Fitting an antibody to ribosomal protein L25

How can one binder cover a nonpolar patch while satisfying the charges around it? This site on ribosomal protein L25 (general stress protein Ctc) from Dethiosulfovibrionaceae combines strands bearing valine, leucine and tyrosine with loops bearing arginine, lysine and glutamate. Burying nonpolar surface generally helps, but burying an unpaired charge is costly.

Target: MSENVKIILEARNETGKEVCGRLRRQGCLPVVVYGPGMKEPLLAKTDAKAAEAYLVGDFKSCQYDVTLPCGTVKTCSIKSAAKNHGTDQLLHIDFYCAE

Starting antibody Fv: VH: EVQLVQSGAEVKKPGSSVKVSCKASGGTDDIYIISWVRQAPGQGLEWMGGILSLFDLTNYAQKFQGRVTITADESTSTAYMELSSLRSEDTAVYYCARRDLGPPDGIDSWGQGTLVTVSS VL: NFMLTQPHSVSESPGKTVTISCTRSSGNIGDYSVYWYQQRPGSAPTTVIYRDDKRPSGVPDRFSGSIDSSSNSASLTISGLKTEDEADYYCQSSDEDGLYQVFGGGTKLTVL

In silico complex, binder last:
Amino acid sequence: MSENVKIILEARNETGKEVCGRLRRQGCLPVVVYGPGMKEPLLAKTDAKAAEAYLVGDFKSCQYDVTLPCGTVKTCSIKSAAKNHGTDQLLHIDFYCAE
Amino acid sequence: EVQLVQSGAEVKKPGSSVKVSCKASGGTDDIYIISWVRQAPGQGLEWMGGILSLFDLTNYAQKFQGRVTITADESTSTAYMELSSLRSEDTAVYYCARRDLGPPDGIDSWGQGTLVTVSS
Amino acid sequence: NFMLTQPHSVSESPGKTVTISCTRSSGNIGDYSVYWYQQRPGSAPTTVIYRDDKRPSGVPDRFSGSIDSSSNSASLTISGLKTEDEADYYCQSSDEDGLYQVFGGGTKLTVL
């Protein structure tokens, strides 16, 4: 059986201004998750090195098995991913999760 | 509590464009949604569109698709709404509203409104 | 897309209770958060209920929100009505991806 790439998201407990910069310095990427049945958009984070591995090729046309911080697994697509063009550093990812 | 201050009232001619600004102060997180909502005289609230900050994820009401552009500038904590091809029925008060997504809050703050009058 | 339908107007006497309904035309009301806003004449809206049933700090506990899945509706209930509650009230919810917003048509509350 073929399997989707698996992605693990962690709870984002960090608050305040410039949090996303701090997360990146700690080796994490800020993530937002949204889609049908999610009452509010979910803020999360993921490991930046792990993200580099799945943000290759035509990653926007792929589906992923995404484990949310609560432990629920959803099938998601990557709606966008941003990089700093000068440094190639990943900045953030947003997931659309249909199920 | 975040406070939103919008740019001043404008008088515009049909066919022109308007760009309204919405500057935030006191926000507790760098990730938030800005919505633009208008209210024609004597009418209800009408959602035009919104943007999720830092992700530049925009959605627009179908009625305004192709005429509205919403942007955010994190360096100045300012969001913008530009409405093009103005008509007399676009005369309304335009509000911005901000909803912080990070803990601890999910409460909207509203700007004071910007009157845009479209007349020949 | 979907619509949120509210009664055009409601009225009630001081000290009494009023309930304003907000019925969703398609999709499930419980799938996305419902927000309620109060707008007094000449003023910007303010939030009185967020995330279905939560009150912002400073909003009296006589304001409450609820969801009824069987009628596919949300309700704003105001008990112990005061003349200062006279305002327009709007519900708001989301569509499909949680980012597209829809407002109800608004309800004018008159306190007689």

H: and L: mark the antibody's heavy and light chains, and residues without a prefix belong to the target. Numbering is sequential along each chain. Each design mutates the template, the best sequence so far. All structures and outcomes are computed predictions, unconfirmed by experiment.

Problem 1. L:Ser33 hydrogen-bonds to Glu40. What does L:Ser33→Arg do?

Solution. Predicted affinity decreases sharply. No reliable pose emerges, so contacts cannot explain why. Arginine complements glutamate in charge, but may be too large here.

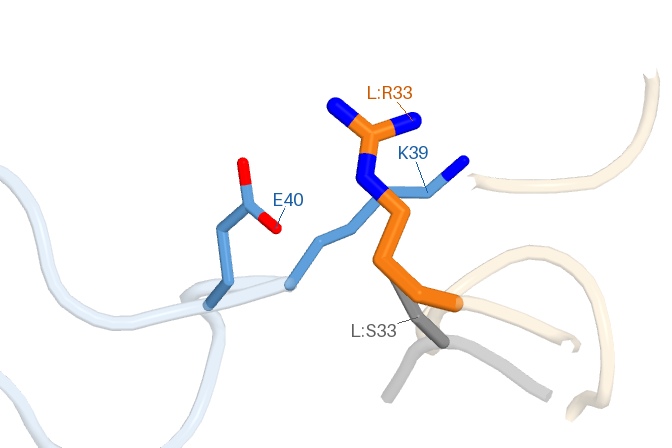
L:Ser33→Arg near Lys39 and Glu40, with the old side chain gray, the new one orange and target residues blue. These views use one predicted model apiece and draw its polar contacts as dashes; some don't hold up in repeat predictions, and the text doesn't count them.

Problem 2. H:Asp30 forms a salt bridge with Arg12 and hydrogen-bonds to the backbone of Val19 and Cys20, while L:Leu99 touches Tyr34. How does H:Asp30→Tyr/L:Leu99→Met fare?

Solution. The pair is predicted to be damaging. Tyrosine bonds to the Gly16 backbone instead, methionine finds no lasting partner, and H:Asp29 also loses its bridge to Arg12. Lost charge pairing may contribute, but neither mutation is tested alone.

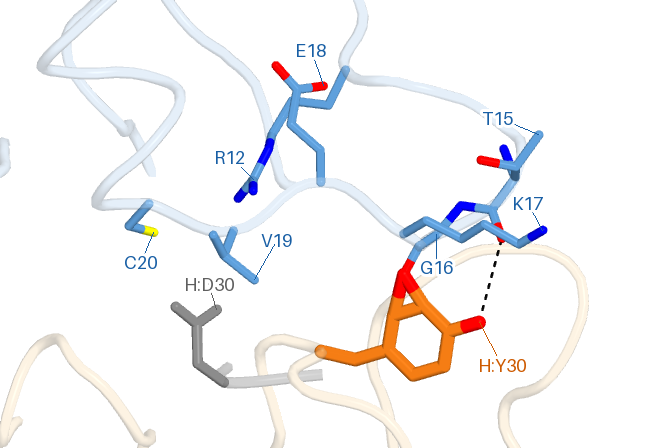
H:Asp30→Tyr with Arg12 and the stretch from Thr15 to Cys20.

Problem 3. What if L:Ser33→Asn replaces the hydroxyl facing Glu40 with an amide?

Solution. Predicted affinity decreases. Asparagine keeps the Glu40 bond and touches Lys39, but H:Asp30 loses its bonds to the target backbone and L:Leu99 leaves Tyr34. The extra bulk may unsettle the wider interface.

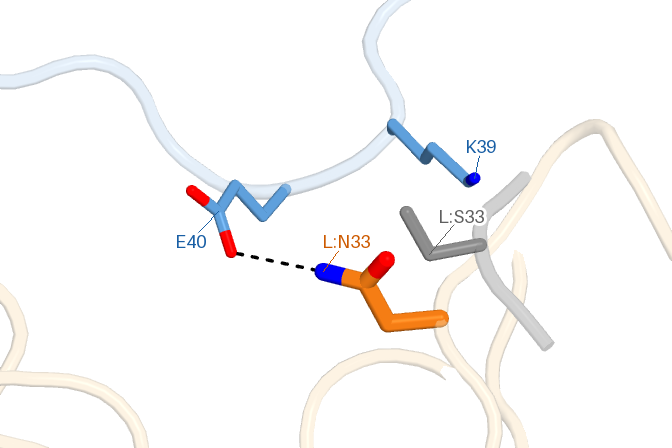
L:Ser33→Asn beside Lys39 and Glu40.

Problem 4. H:Asp30 pairs with Arg12, and H:Leu101 rests against Pro41 and Leu43. What follows from H:Asp30→Leu/H:Leu101→Met?

Solution. This design is predicted to be damaging. Methionine keeps both contacts, whereas the new leucine only grazes Gly16, and both salt bridges to Arg12 disappear. The missing carboxylate seems the likelier cause, though it is not isolated.

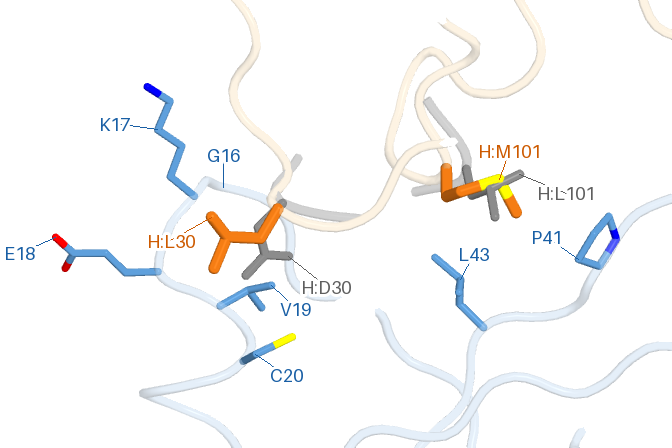
H:Asp30→Leu/H:Leu101→Met with Gly16 through Cys20, Pro41 and Leu43.

Problem 5. H:Thr28 shares a backbone hydrogen bond with Gly16. Does removing a methyl group through H:Thr28→Ser matter?

Solution. Predicted affinity increases, and this design becomes the template. Serine only brushes Gly16, and H:Leu54 settles against His92. H:Asp29 loses its salt bridge and H:Asp30 its bonds to the target backbone, so the contacts do not readily explain the gain.

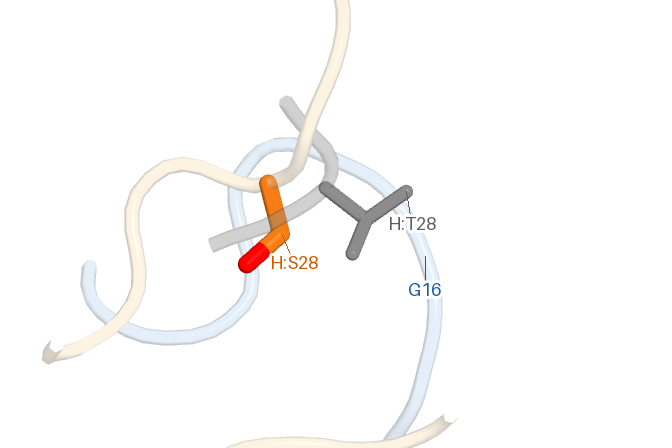
H:Thr28→Ser near Gly16, with the old binder laid onto the new pose.

Problem 6. H:Gly27 scarcely reaches Lys17. What comes of H:Gly27→Tyr?

Solution. The mutation is predicted to be tolerated, with about the same affinity, and is not kept. Tyrosine lies against Lys17, H:Asp29 takes over the Arg12 bridge from H:Asp30, and H:Leu54 leaves His92. Gains and losses plausibly cancel.

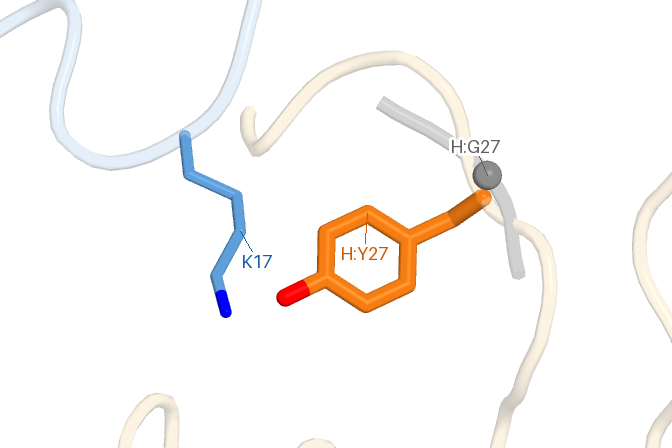
H:Gly27→Tyr near Lys17, with the old binder laid onto the new pose.

Problem 7. H:Ile31 contacts Val32 and Leu43 on the strands. How does H:Ile31→Trp fare?

Solution. It is predicted to be advantageous and joins the template. Tryptophan keeps both partners, adds Pro30, Val31 and His92, and hydrogen-bonds to Asp94. Its broad ring probably covers this largely nonpolar surface more fully, although H:Phe55 gives up Val32 and Ile93.

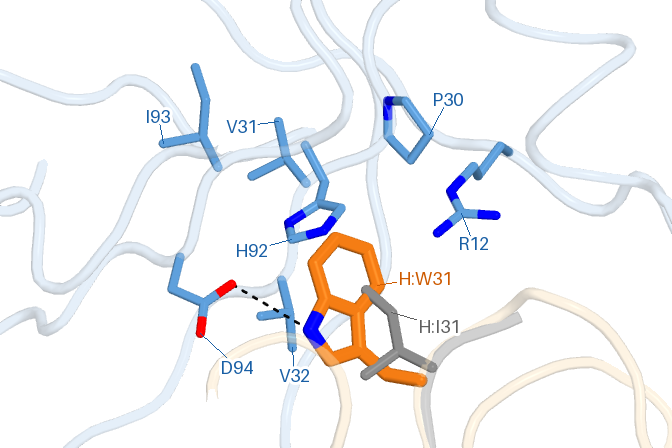
H:Ile31→Trp with Arg12, Pro30 through Val32, and His92 through Asp94.

Problem 8. L:Ser33 now shares a backbone hydrogen bond with Lys39 as well as bonding to Glu40. What does L:Ser33→Asn do in this template?

Solution. Predicted affinity decreases steeply. Asparagine still bonds to Glu40 and touches Lys39, but the backbone bond is gone, as are the bonds from H:Trp31 to Asp94 and L:Asp97 to Gly35. As with arginine, size may be the obstacle.

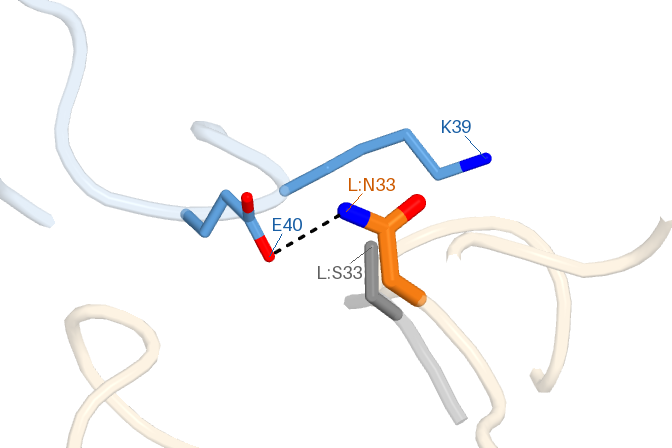
L:Ser33→Asn with Lys39 and Glu40.

Problem 9. L:Glu96 makes only glancing contact with Gly35 and Pro36. What is the effect of L:Glu96→Gly?

Solution. Predicted affinity is essentially unchanged, and the template stays. Glycine skims the same residues, while L:Tyr32 loses a bond to the Gly37 backbone. The glutamate side chain appears to contribute little.

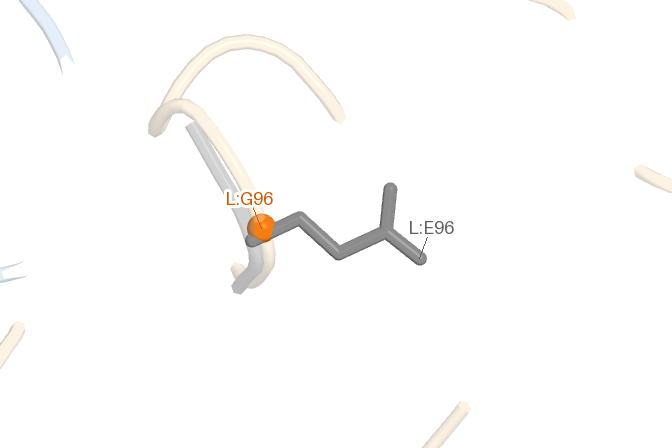
L:Glu96→Gly, with no target residue close enough to draw.

Problem 10. H:Asp30 bridges to Arg12 and lies against Val19 and Cys20. What happens with H:Asp30→Met?

Solution. The mutation is predicted to be severely damaging, and the complex cannot be modelled reliably. Together with the tyrosine and leucine designs, this single change suggests that an uncharged side chain cannot replace the carboxylate beside Arg12.

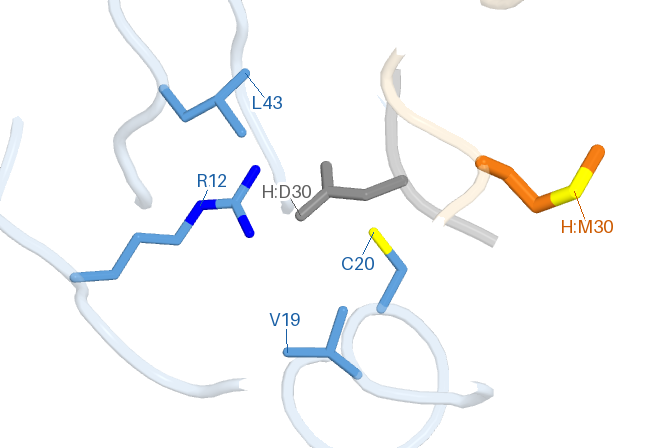
H:Asp30→Met laid onto the earlier design's pose, with Arg12, Val19, Cys20 and Leu43.

Problem 11. H:Phe55 contacts Ser80, Ala81, Ala82, His92 and Asp94, while H:Pro103 touches Asn13 and Thr15. How does H:Phe55→Ile/H:Pro103→Gly fare?

Solution. Predicted affinity increases, and both mutations are carried forward. Isoleucine sits against Tyr34 and Asp94, glycine makes no consistent contact, and H:Trp31 loses its Asp94 bond. The contacts offer no clear explanation. A smaller neighbor might suit the tryptophan, or glycine might relax its loop.

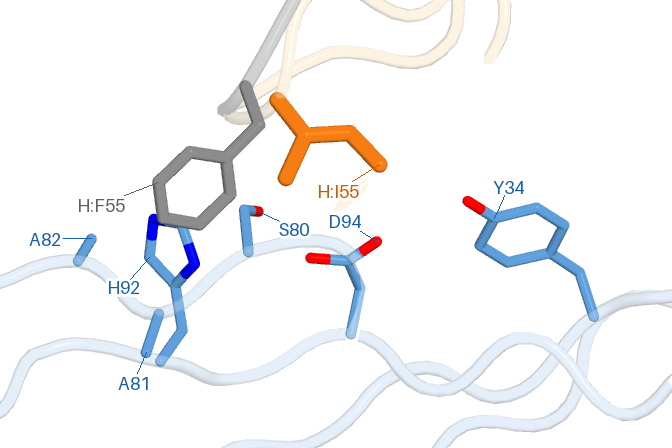
H:Phe55→Ile with Tyr34, Ser80 through Ala82, His92 and Asp94.

Problem 12. H:Asp29 now hydrogen-bonds to the backbone of Lys17 and of the helical Val19, Cys20 and Gly21. What does H:Asp29→Phe do?

Solution. Predicted affinity decreases greatly. Phenylalanine finds no stable contact, the binder shifts, and H:Asp30 loses Arg12. Aspartate probably caps the exposed backbone NH groups at the start of the helix, which a phenyl ring cannot do.

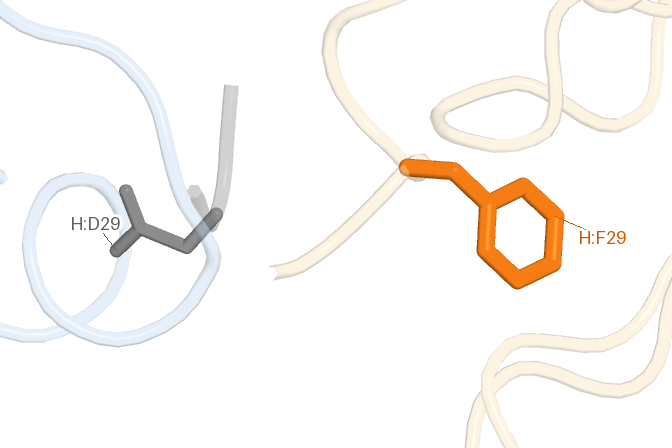
H:Asp29→Phe, with the old binder laid onto the new pose and no target residue close enough to draw.

Problem 13. Lys39 hydrogen-bonds to the L:Gly30 backbone and forms a salt bridge with L:Asp52. What follows from L:Gly30→Ile/L:Asp52→Glu?

Solution. The pair is predicted to be advantageous and enters the template. Both Lys39 interactions persist, L:Arg51 gains a salt bridge to Glu40, and H:Ile33 meets Pro41. Glutamate's longer reach may improve charge pairing along this loop, but either mutation could be responsible.

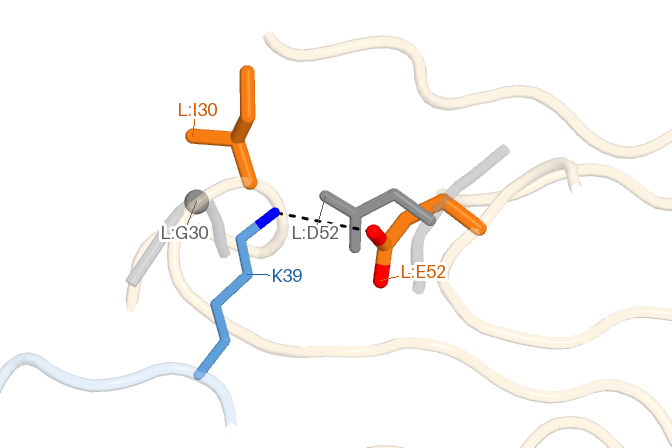
L:Gly30→Ile/L:Asp52→Glu around Lys39.

Problem 14. H:Trp31 spans Pro30, Val31, Val32, Leu43 and His92, and H:Ile55 touches Tyr34 and Asp94. What if H:Trp31→Ile/H:Ile55→Phe restores the starting residues?

Solution. The reversal is predicted to be strongly damaging. Isoleucine retains only Leu43, while phenylalanine contacts Val32, His92, Ile93 and Asp94. Design 7 suggests that losing tryptophan's coverage matters, though each mutation's share here is unknown.

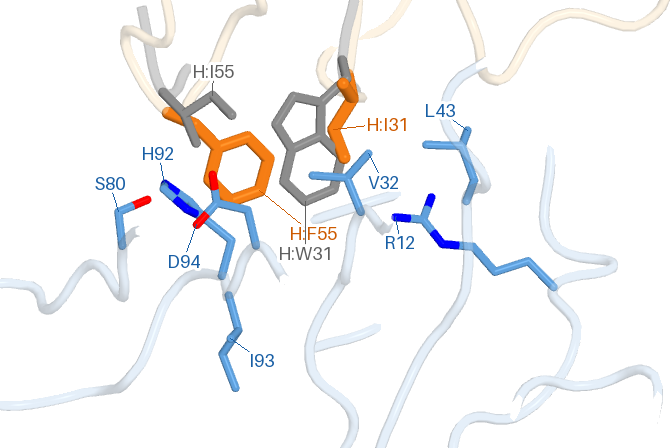
H:Trp31→Ile/H:Ile55→Phe with Arg12, Val32, Leu43, Ser80 and His92 through Asp94.

Problem 15. H:Leu54 leans against His92. What is the effect of H:Leu54→Asn?

Solution. Predicted affinity decreases sharply. Asparagine hardly reaches His92. It is close to leucine in size but polar, so the loss may reflect poorer nonpolar contact with the histidine ring.

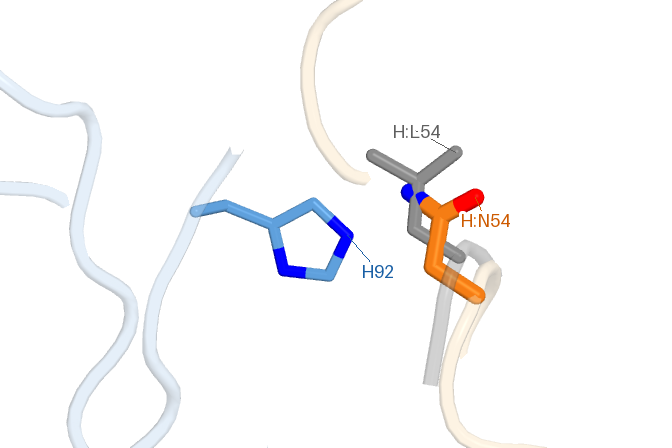
H:Leu54→Asn beside His92.

The best overall is design 13, with predicted affinity far above that of the start. It carries H:Thr28→Ser/H:Ile31→Trp/H:Phe55→Ile/H:Pro103→Gly/L:Gly30→Ile/L:Asp52→Glu.

Final antibody Fv: VH: EVQLVQSGAEVKKPGSSVKVSCKASGGSDDWYIISWVRQAPGQGLEWMGGILSLIDLTNYAQKFQGRVTITADESTSTAYMELSSLRSEDTAVYYCARRDLGGPDGIDSWGQGTLVTVSS VL: NFMLTQPHSVSESPGKTVTISCTRSSGNIIDYSVYWYQQRPGSAPTTVIYREDKRPSGVPDRFSGSIDSSSNSASLTISGLKTEDEADYYCQSSDEDGLYQVFGGGTKLTVL

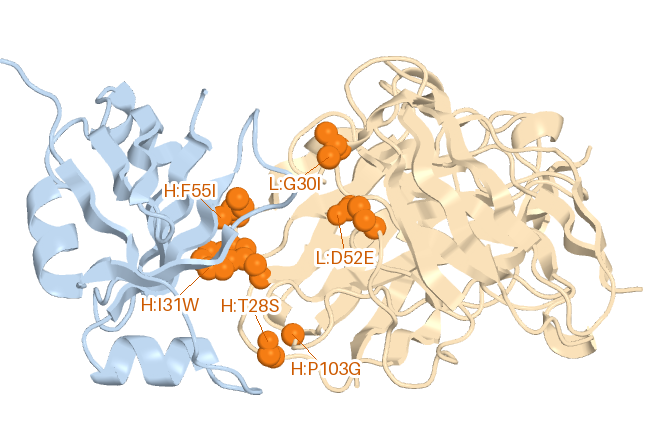
The final complex, with the target pale blue, the binder pale orange and side chains that differ from the start as orange spheres.

Over the target's strands, the predictions favor nonpolar side chains: the broad ring of H:Trp31 across Pro30, Val31, Val32 and Leu43, and H:Leu54 against His92. Beside this patch they favor short acids, with H:Asp29 at the start of the helix and H:Asp30 paired with Arg12.

At Lys39 and Glu40, they favor the small hydroxyl-bearing L:Ser33, accompanied by the complementary charges of L:Glu52 and L:Arg51. H:Ser28 is also preferred to threonine, while H:Ile55/H:Gly103 and L:Ile30/L:Glu52 are supported only as pairs. The predictions argue against enlarging L:Ser33, replacing either aspartate with a bulky uncharged residue, shrinking H:Trp31 or putting a polar amide in place of H:Leu54.